# Designing a minibinder against MCTS1

The target is MCTS1 from Hepatospora eriocheir, possibly a single domain of the protein.

Target sequence: MKNLFKNVEIKQSNKMSKKDIKQLNKLNYVCLDLKLSYTQVTLKNRVKIIKNNEGKALYFEYFNKVYPTVENFDRKLHKTVLLDEGALGPLNRGADVMIPGIIKYKDKIEEFEKDEIVGIEIETVGIFAVGKTLFSLKEMINKNSGVGIEVYNLKSDKI

Starting binder: MTLEERLDKYIDFMYELAGNMEDDPERKKRLENFLYIFQENYDRMSVEERREMIETFLEKNGETELLKKLEEVEAQ

The predicted pose of the binder on its target:
């Protein structure tokens, strides 16, 4: 797991212009209100965080891709995978998600493609993490081993 | 600008290159992994150690064009 939020050290913080907001809204899963104020916080590790006027982190950007935070995750906009409660410990210790754990519930989840943003659901908790798929679900079923999802944000992160 | 500031701009350029790379996923992944490790160690390295870490990565991976750009950063 990339520990993007383990040590949140701010490099700079800027109020977003209307042009910046419109640019982000070009993504079909980003819905910022042009009538509201937003702040872009750039971390020393070059991760960018988009916060609303109440200080809630809505999105983060890593290597020019924009992801929702766990707190702002919307099942209507992104797909999810389902994991056993036993995944909580490893995730909190910084593990990525292994393919066998994902395909165990292949019949309960939607098809997804490689490099797709997904929420990681744990049955007793709900959405616990956000990450990016490294393979399609079909490819994962064929592989049946190795890392399937690179995890970036946990519910326990302090953003 | 100091050497440290010029190296930081060079690293910013590497982040942009990796983030915008669409045609070489293996190279993209190598750059991303290097940049993650570099940033994890940033505060424990001198300016010269940072420069050496960048150079070593570029040499081992045959990044001749990026090496030329790094040499230009050093020469101002």
């Amino acid at each position: 797991m990339k520990n993007l939020f383990k040590n949140v050290e701010i490099k700079q913080s800027n109020k977003m212009s209307k042009k910046d907001i419109k640019q982000l809204n070009k993504l079909n899963y980003v819905c910022l209100d042009l009538k509201l104020s937003y702040t872009q916080v750039t971390l020393k590790n070059r991760v960018k965080i988009i916060k609303n006027n109440e200080g809630k982190a809505l999105y983060f950007e890593y290597f020019n891709k924009v992801y929702p935070t766990v707190e702002n995750f919307d099942r209507k906009l992104h797909k999810t995978v389902l994991l056993d409660e036993g995944a909580l410990g490893p995730l909190n210790r910084g593990a990525d998600v292994m393919i066998p754990g994902i395909i165990k519930y292949k019949d309960k989840i939607e098809e997804f493609e490689k490099d797709e943003i997904v929420g990681i659901e744990i049955e007793t908790v709900g959405i616990f993490a956000v990450g990016k798929t490294l393979f399609s679900l079909k490819e994962m079923i064929n592989k049946n081993s190795g890392v399937g999802i690179e995890v970036y944000n946990l519910k326990s992160d302090k953003i | 600008m100091t050497l440290e500031e010029r190296l930081d701009k060079y690293i910013d350029f590497m982040y942009e290159l990796a983030g915008n790379m669409e045609d070489d996923p293996e190279r993209k992944k190598r750059l991303e992994n290097f940049l993650y490790i570099f940033q994890e160690n940033y505060d424990r390295m001198s300016v010269e150690e940072r420069r050496e870490m960048i150079e070593t990565f570029l040499e081992k991976n045959g990044e001749t064009e990026l090496l030329k750009k790094l040499e230009e950063v050093e020469a101002q």

Nothing here has been tested at the bench: all structures and all effects on binding are computed predictions.

## 1. E32I

Problem: What happens when E32, in the binder's second helix, becomes isoleucine?

Solution: The predicted effect is strongly negative, and the starting design remains the incumbent. E32 lies against the target's F63, but with I32 the binder can no longer be placed reliably. A hydrophobic residue might seem a natural partner for an aromatic ring, yet isoleucine branches close to the backbone and may lack glutamate's flexible reach.

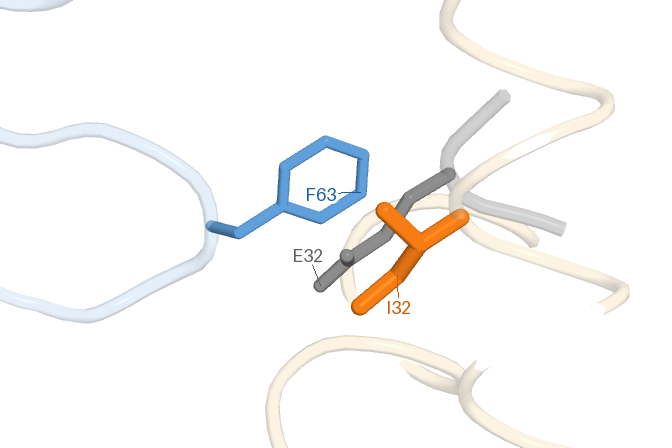
E32I beside target F63, with the old side chain in gray, the new one in orange and target residues in blue. Here and below, any dashes link polar atoms that lie close in one sampled model; the description keeps to bonds found in a majority of the models.

## 2. I54L

Problem: Does it matter if I54, in the binder's third helix, becomes its isomer leucine?

Solution: It does: the predicted effect is positive, and this variant becomes the incumbent. Neither side chain has a lasting contact with the target, although binder D8 gains a salt bridge to target R46. Leucine generally suits helices better than isoleucine, so the benefit may come indirectly, through the binder's own fold.

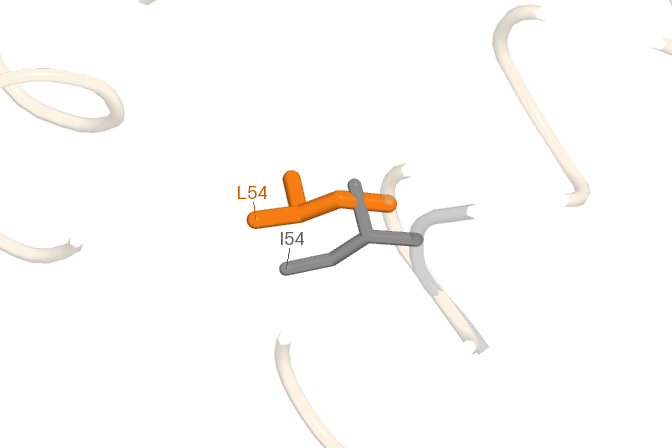
I54L, with no target residue near enough to be drawn.

## 3. D12E/Q39L/E40D

Problem: How does the binder fare with D12E in helix 1 and Q39L/E40D in helix 2?

Solution: The predicted effect is negative, so the incumbent stays. E12 keeps the salt bridge to target R46 and adds one to target K11. L39 rests against target N45 and R46, but cannot make glutamine's hydrogen bonds to R46 and the K44 backbone. Position 40 stays clear of the target.

Elsewhere, binder Y15 gains a hydrogen bond to the target's F63 backbone, while binder D8 loses its salt bridge and I11 its packing, both with R46. The losses may outweigh the gains, but no single mutation can be blamed.

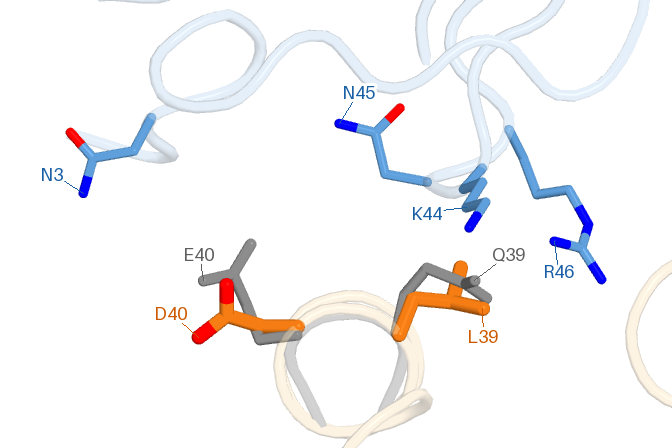
Q39L and E40D with target N3, K44, N45 and R46.

## 4. Y15Q/L35F/E40S

Problem: What follows from combining Y15Q in helix 1 with L35F/E40S in helix 2?

Solution: A strongly negative predicted effect follows, and the variant is dropped. In the incumbent, Y15 lies against target R46 and F63, L35 also touches F63, and E40 has no regular partner. The variant has no dependable binding geometry. Removing one ring and adding another may spoil the fit around F63, though the mutations are not separated here.

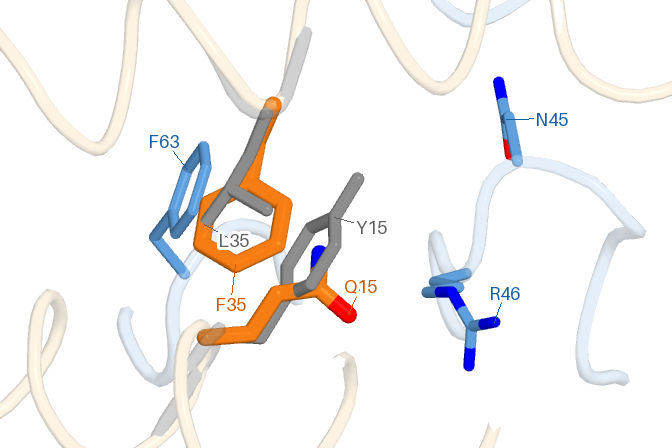
Y15Q and L35F, laid onto the earlier design's pose, with target N45, R46 and F63.

## 5. D12F/E32R

Problem: Can the binder trade two acids, D12 and E32, for phenylalanine and arginine?

Solution: The predicted effect is large and negative, leaving the incumbent in place. D12 had formed a salt bridge with target R46, and E32 had touched target F63; now the model cannot settle on an arrangement for the complex. Both mutations make the binder less negative opposite a target surface rich in basic residues, which plausibly weakens the attraction.

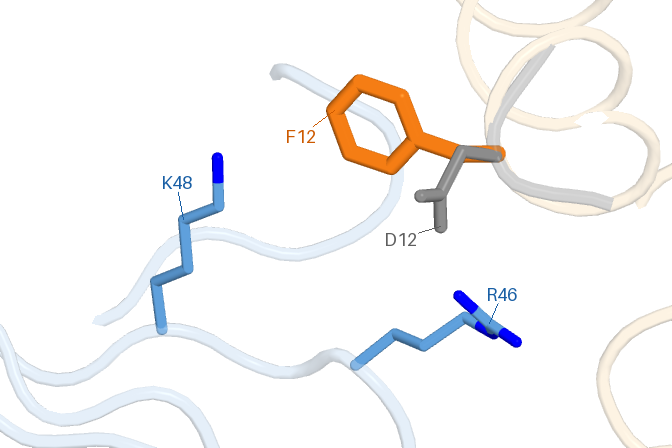
D12F, superimposed on the earlier design's pose, with target R46 and K48.

## 6. D8F/I11L

Problem: What do D8F and I11L do together in the binder's first helix?

Solution: Their predicted effect is strongly negative, and neither is kept. Both original residues engage target R46, D8 through charge and I11 through packing. Phenylalanine cannot form a salt bridge, and leucine reshapes the neighboring surface. Either could explain why the binder's position becomes uncertain.

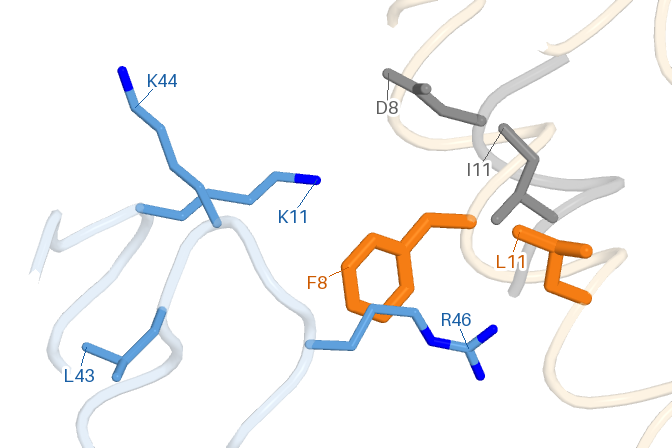
D8F and I11L with target K11, L43, K44 and R46.

## 7. D12Y/N33K

Problem: Suppose binder D12 becomes tyrosine and N33, in helix 2, becomes lysine. What results?

Solution: The incumbent holds, because the predicted effect is strongly negative. D12 had paired with target R46 and N33 had hydrogen-bonded to target K2, but no trustworthy complex emerges for the variant. Tyrosine removes a complementary charge, while K33 could bring a repulsive one near K2. As in variant 5, an aromatic at position 12 comes with a second mutation, so its own cost is unknown.

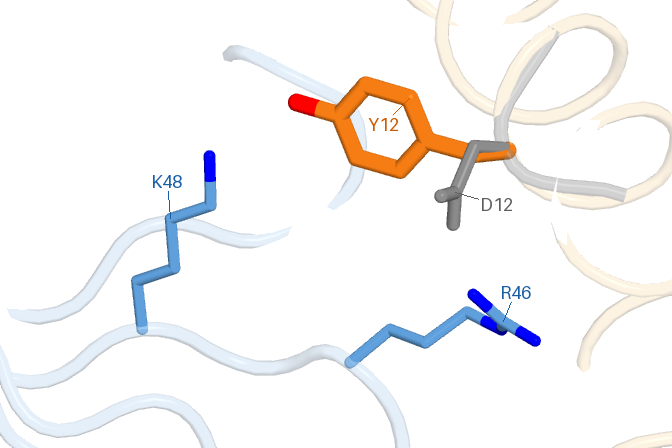
D12Y, placed on the earlier design's pose, with target R46 and K48.

## 8. N20E/N33S/L54I

Problem: What is the effect of N20E/N33S/L54I, one mutation in each of the binder's three helices?

Solution: The predicted effect is strongly negative, and the variant is set aside. N20's hydrogen bond to target N64 dwindles to a glancing contact, and the shorter S33 loses the bond to target K2. Binder Y36 also lets go of the target's N3 backbone. Position 54 remains away from the interface, but L54I undoes the favorable mutation of variant 2, so the lost hydrogen bonds may be only part of the cause.

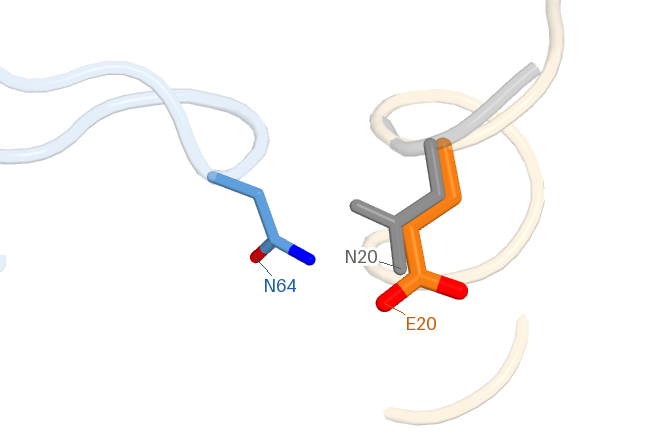
N20E next to target N64.

## 9. Y15E

Problem: With a basic target, how does an extra acid at binder position 15 fare?

Solution: For Y15E, the predicted effect is strongly negative, and the incumbent is unchanged. Tyrosine spans target R46 and F63, whereas glutamate leaves the binder without a well-defined place on the target. The broad ring, able to lie against both an arginine and another aromatic, seems to matter more than charge. That reading also fits variant 4, which included Y15Q.

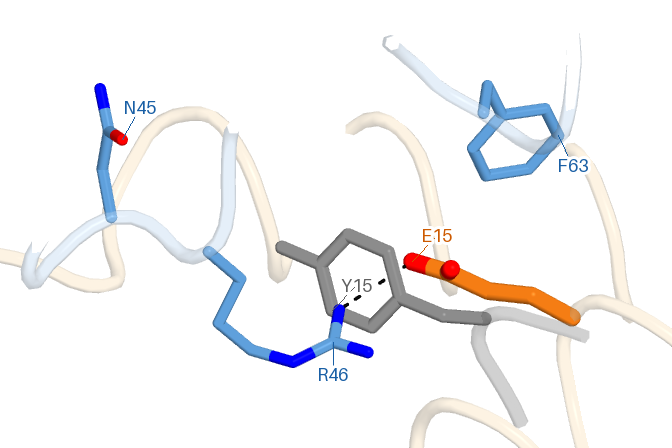
Y15E with target N45, R46 and F63.

## 10. E16Y/Q39F/R51Y

Problem: What happens when each binder helix receives an aromatic, through E16Y/Q39F/R51Y?

Solution: The predicted effect is strongly positive, and all three mutations enter the new incumbent. E16 only grazed target N64, while Y16 hydrogen-bonds to it through the binder's backbone. F39 gives up glutamine's hydrogen bonds and lies against target N45 and R46. Position 51 is out of contact before and after.

Binder Y15 also gains a hydrogen bond to the target's F63 backbone, although I11 leaves R46 and N20 loses its bond to N64. A closer fit across this patch may explain the gain, but the credit belongs to the set.

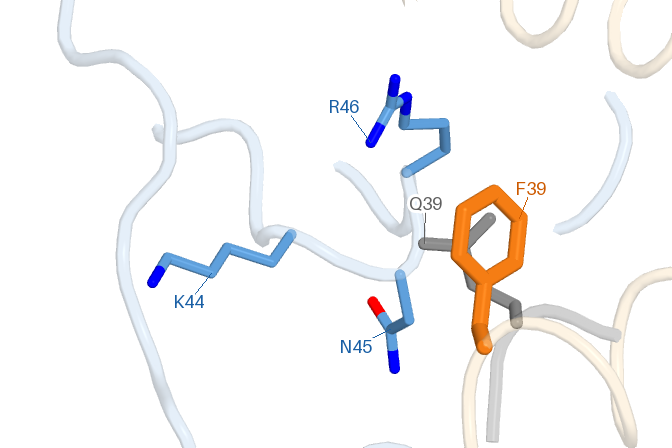
Q39F with target K44, N45 and R46.

## 11. N20P/F39Q

Problem: What if binder N20 becomes proline while position 39 returns to glutamine?

Solution: This pair has a strongly negative predicted effect and is discarded. N20 only brushed target N64, while F39 covered target N45 and R46; the variant cannot be docked with any certainty. Proline may distort the end of helix 1, and the ring's packing is removed. Earlier designs bound in the model with Q39, so that mutation need not be the whole explanation.

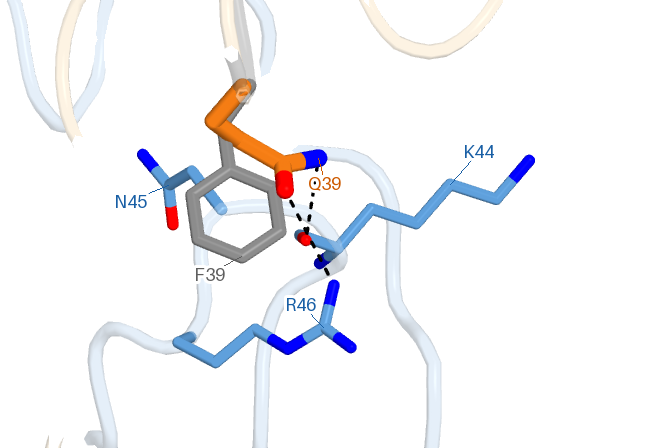
F39Q with target K44, N45 and R46.

## 12. F39T

Problem: How does threonine alone compare with phenylalanine at binder position 39?

Solution: Its predicted effect is strongly negative, so F39 stays. T39 still touches target N45 but no longer reaches R46, and binder Y15 loses its hydrogen bond to the target's F63 backbone. This lone mutation suggests that position 39 needs enough bulk to meet R46, which may also help seat helix 1.

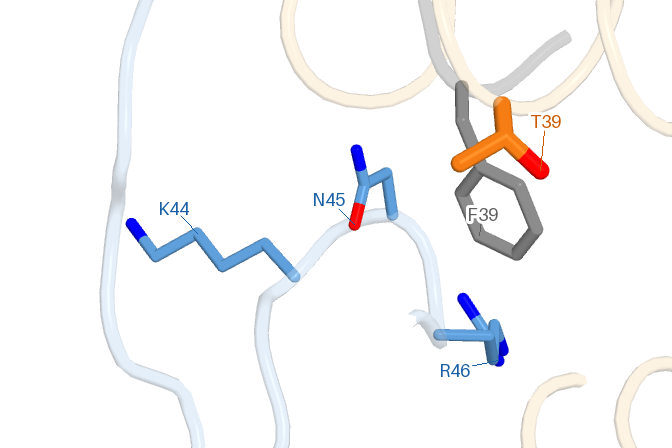
F39T with target K44, N45 and R46.

## 13. F39I/Y42M

Problem: What comes of replacing two aromatics in the binder's second helix, through F39I/Y42M?

Solution: A positive predicted effect makes this the incumbent. I39 preserves the packing against target N45 and R46, so a ring is not required. M42 just reaches R46, where Y42 had no lasting contact. Binder D8 and D12 both gain salt bridges to target K11, while D8's backbone hydrogen bond to R46 disappears. The slimmer pair may let helix 1 shift toward K11, though their contributions cannot be separated.

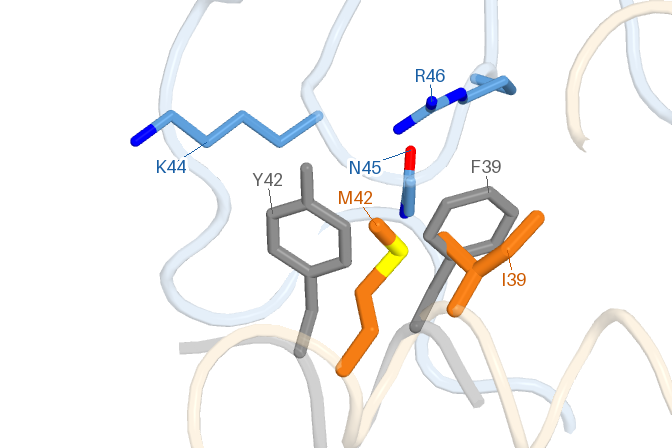
F39I and Y42M with target K44, N45 and R46.

## 14. Y36W

Problem: What does a larger ring do at position 36, in the binder's second helix?

Solution: The predicted effect of Y36W is about neutral, and the incumbent keeps tyrosine. Y36 lies against target K2, L4 and Y62 and hydrogen-bonds to the N3 backbone. Tryptophan loses that bond but retains the packing and extends it to target N45, V47 and F63. The changes may cancel; touching more residues does not by itself improve a design.

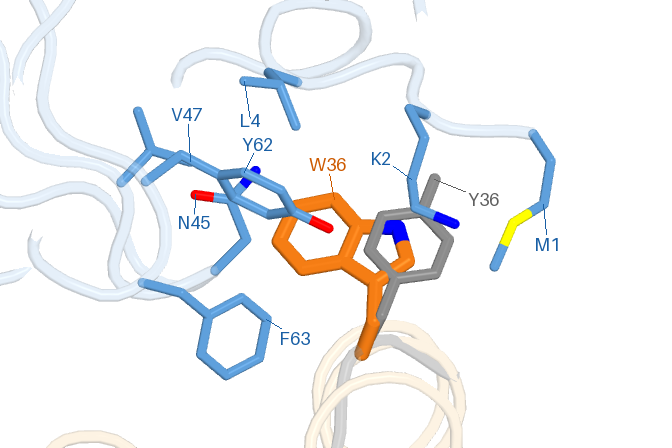
Y36W among target M1, K2, L4, N45, V47, Y62 and F63.

## 15. A18P/N33P

Problem: How does the binder respond to prolines at A18 in helix 1 and N33 in helix 2?

Solution: The predicted effect is strongly negative, and both are rejected. A18 had nestled against target F63, while N33 only skimmed target K2. With the prolines, the model finds no convincing placement. Proline lacks the backbone NH that helical hydrogen bonding uses, so either mutation could deform a helix that faces the target.

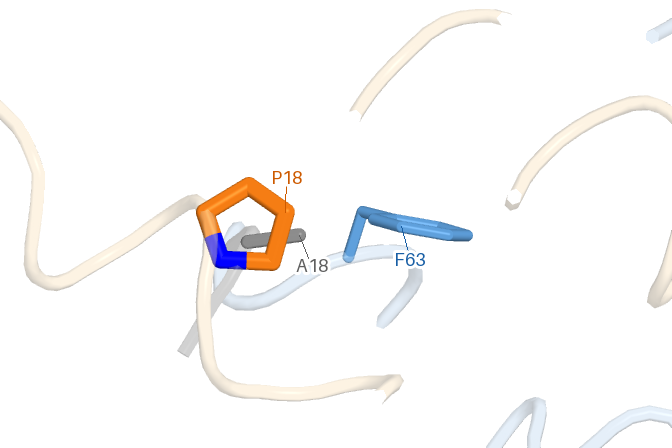
A18P beside target F63.

## 16. Y16H/Y36F

Problem: What changes when two binder tyrosines take other rings, as in Y16H/Y36F?

Solution: The predicted effect is essentially neutral, so the incumbent remains. H16 keeps the backbone hydrogen bond to target N64 and adds another through its side chain, and binder N20 also bonds to N64. F36 still meets target K2 and Y62 but loses L4 and, lacking a hydroxyl, the bond to N3. Binder D12 loses its salt bridge to target K11. Gains at one edge may offset losses elsewhere.

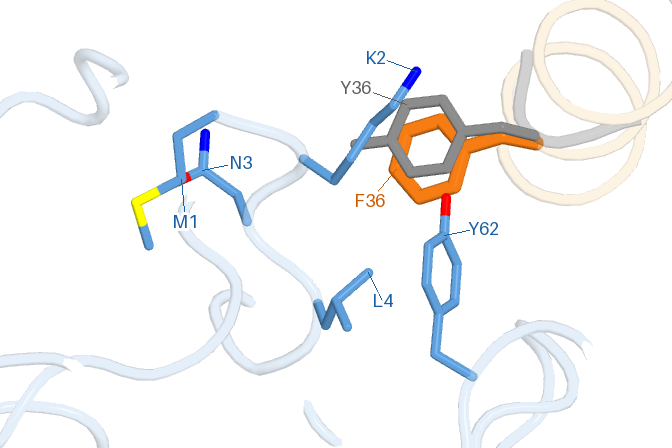
Y36F with target M1, K2, N3, L4 and Y62.

## 17. Y16I/I39A/E40R

Problem: Where do Y16I in helix 1 and I39A/E40R in helix 2 leave the binder?

Solution: With a strongly negative predicted effect, they are not carried forward. I16 retains the backbone bond to target N64, and binder N20 gains a bond there. A39 touches target N45 but falls short of R46, while R40 loses glutamate's faint contact with N45. Binder Y15 and Y36 lose their hydrogen bonds to the target backbone at F63 and N3. The resemblance to F39T points toward the small residue at 39, but the other mutations may contribute.

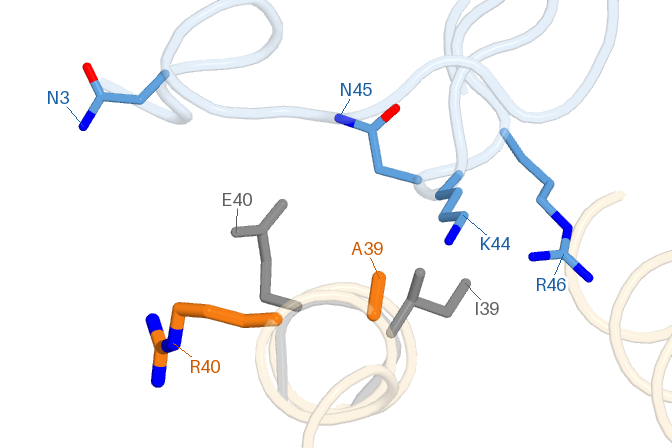
I39A and E40R with target N3, K44, N45 and R46.

## 18. E32D

Problem: What happens if binder E32 keeps its charge but is shortened to aspartate?

Solution: The predicted effect is strongly negative, and the incumbent stands. D32 still touches target F63, so the contacts do not explain the result. Aspartate has less reach and, like isoleucine, is less favorable in a helix than glutamate. The site may need glutamate's particular combination of length, charge and helical preference, since arginine, tried alongside D12F, also fared poorly.

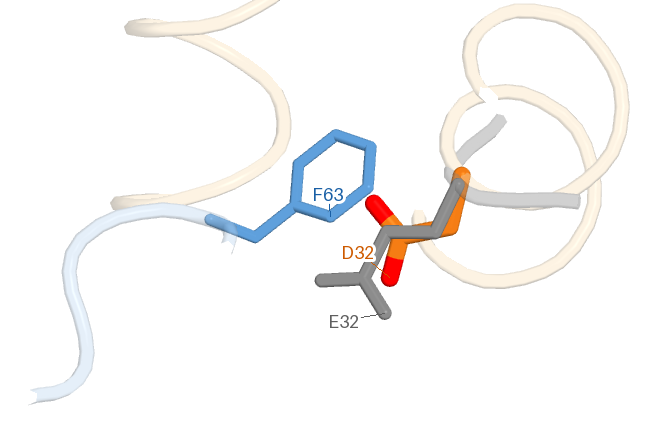
E32D beside target F63.

## What the target wants from a binder

The best design is variant 13, which differs from the start by E16Y/Q39I/Y42M/R51Y/I54L. It is predicted to be much better than the starting binder, and its interface is modelled with confidence.

Final binder: MTLEERLDKYIDFMYYLAGNMEDDPERKKRLENFLYIFIENMDRMSVEERYEMLETFLEKNGETELLKKLEEVEAQ

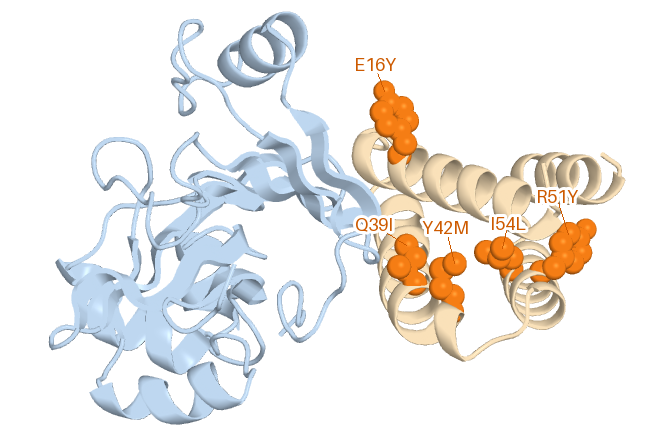
The final complex, with the target in pale blue, the binder in pale orange and side chains that differ from the start as orange spheres.

The predictions favor a binder built around the target's R46 and F63. Acids at binder positions 8 and 12 pair with target K11 and R46. Tyrosine at 15 spans R46 and F63, while binder A18, E32 and L35 surround F63, with glutamate preferred at 32. Binder position 39 favors a sizeable hydrophobic residue, such as isoleucine or phenylalanine, that reaches target N45 and R46. Contact alone is no guarantee, since leucine lost ground in the one combination tried.

The edges appear more forgiving. Binder position 36 accommodates several aromatics against target K2 and Y62, and position 16 bonds to target N64 through its backbone. Away from the target, leucine is favored over isoleucine at binder position 54.

The predictions discourage removing the ring at 15, replacing E32 or putting a small residue at 39. From combined mutations, they also warn against aromatics in place of the acids at 8 and 12, and against prolines in the contacting helices. Binder D43 remains near the like-charged target E9, a possible repulsion that no variant tests.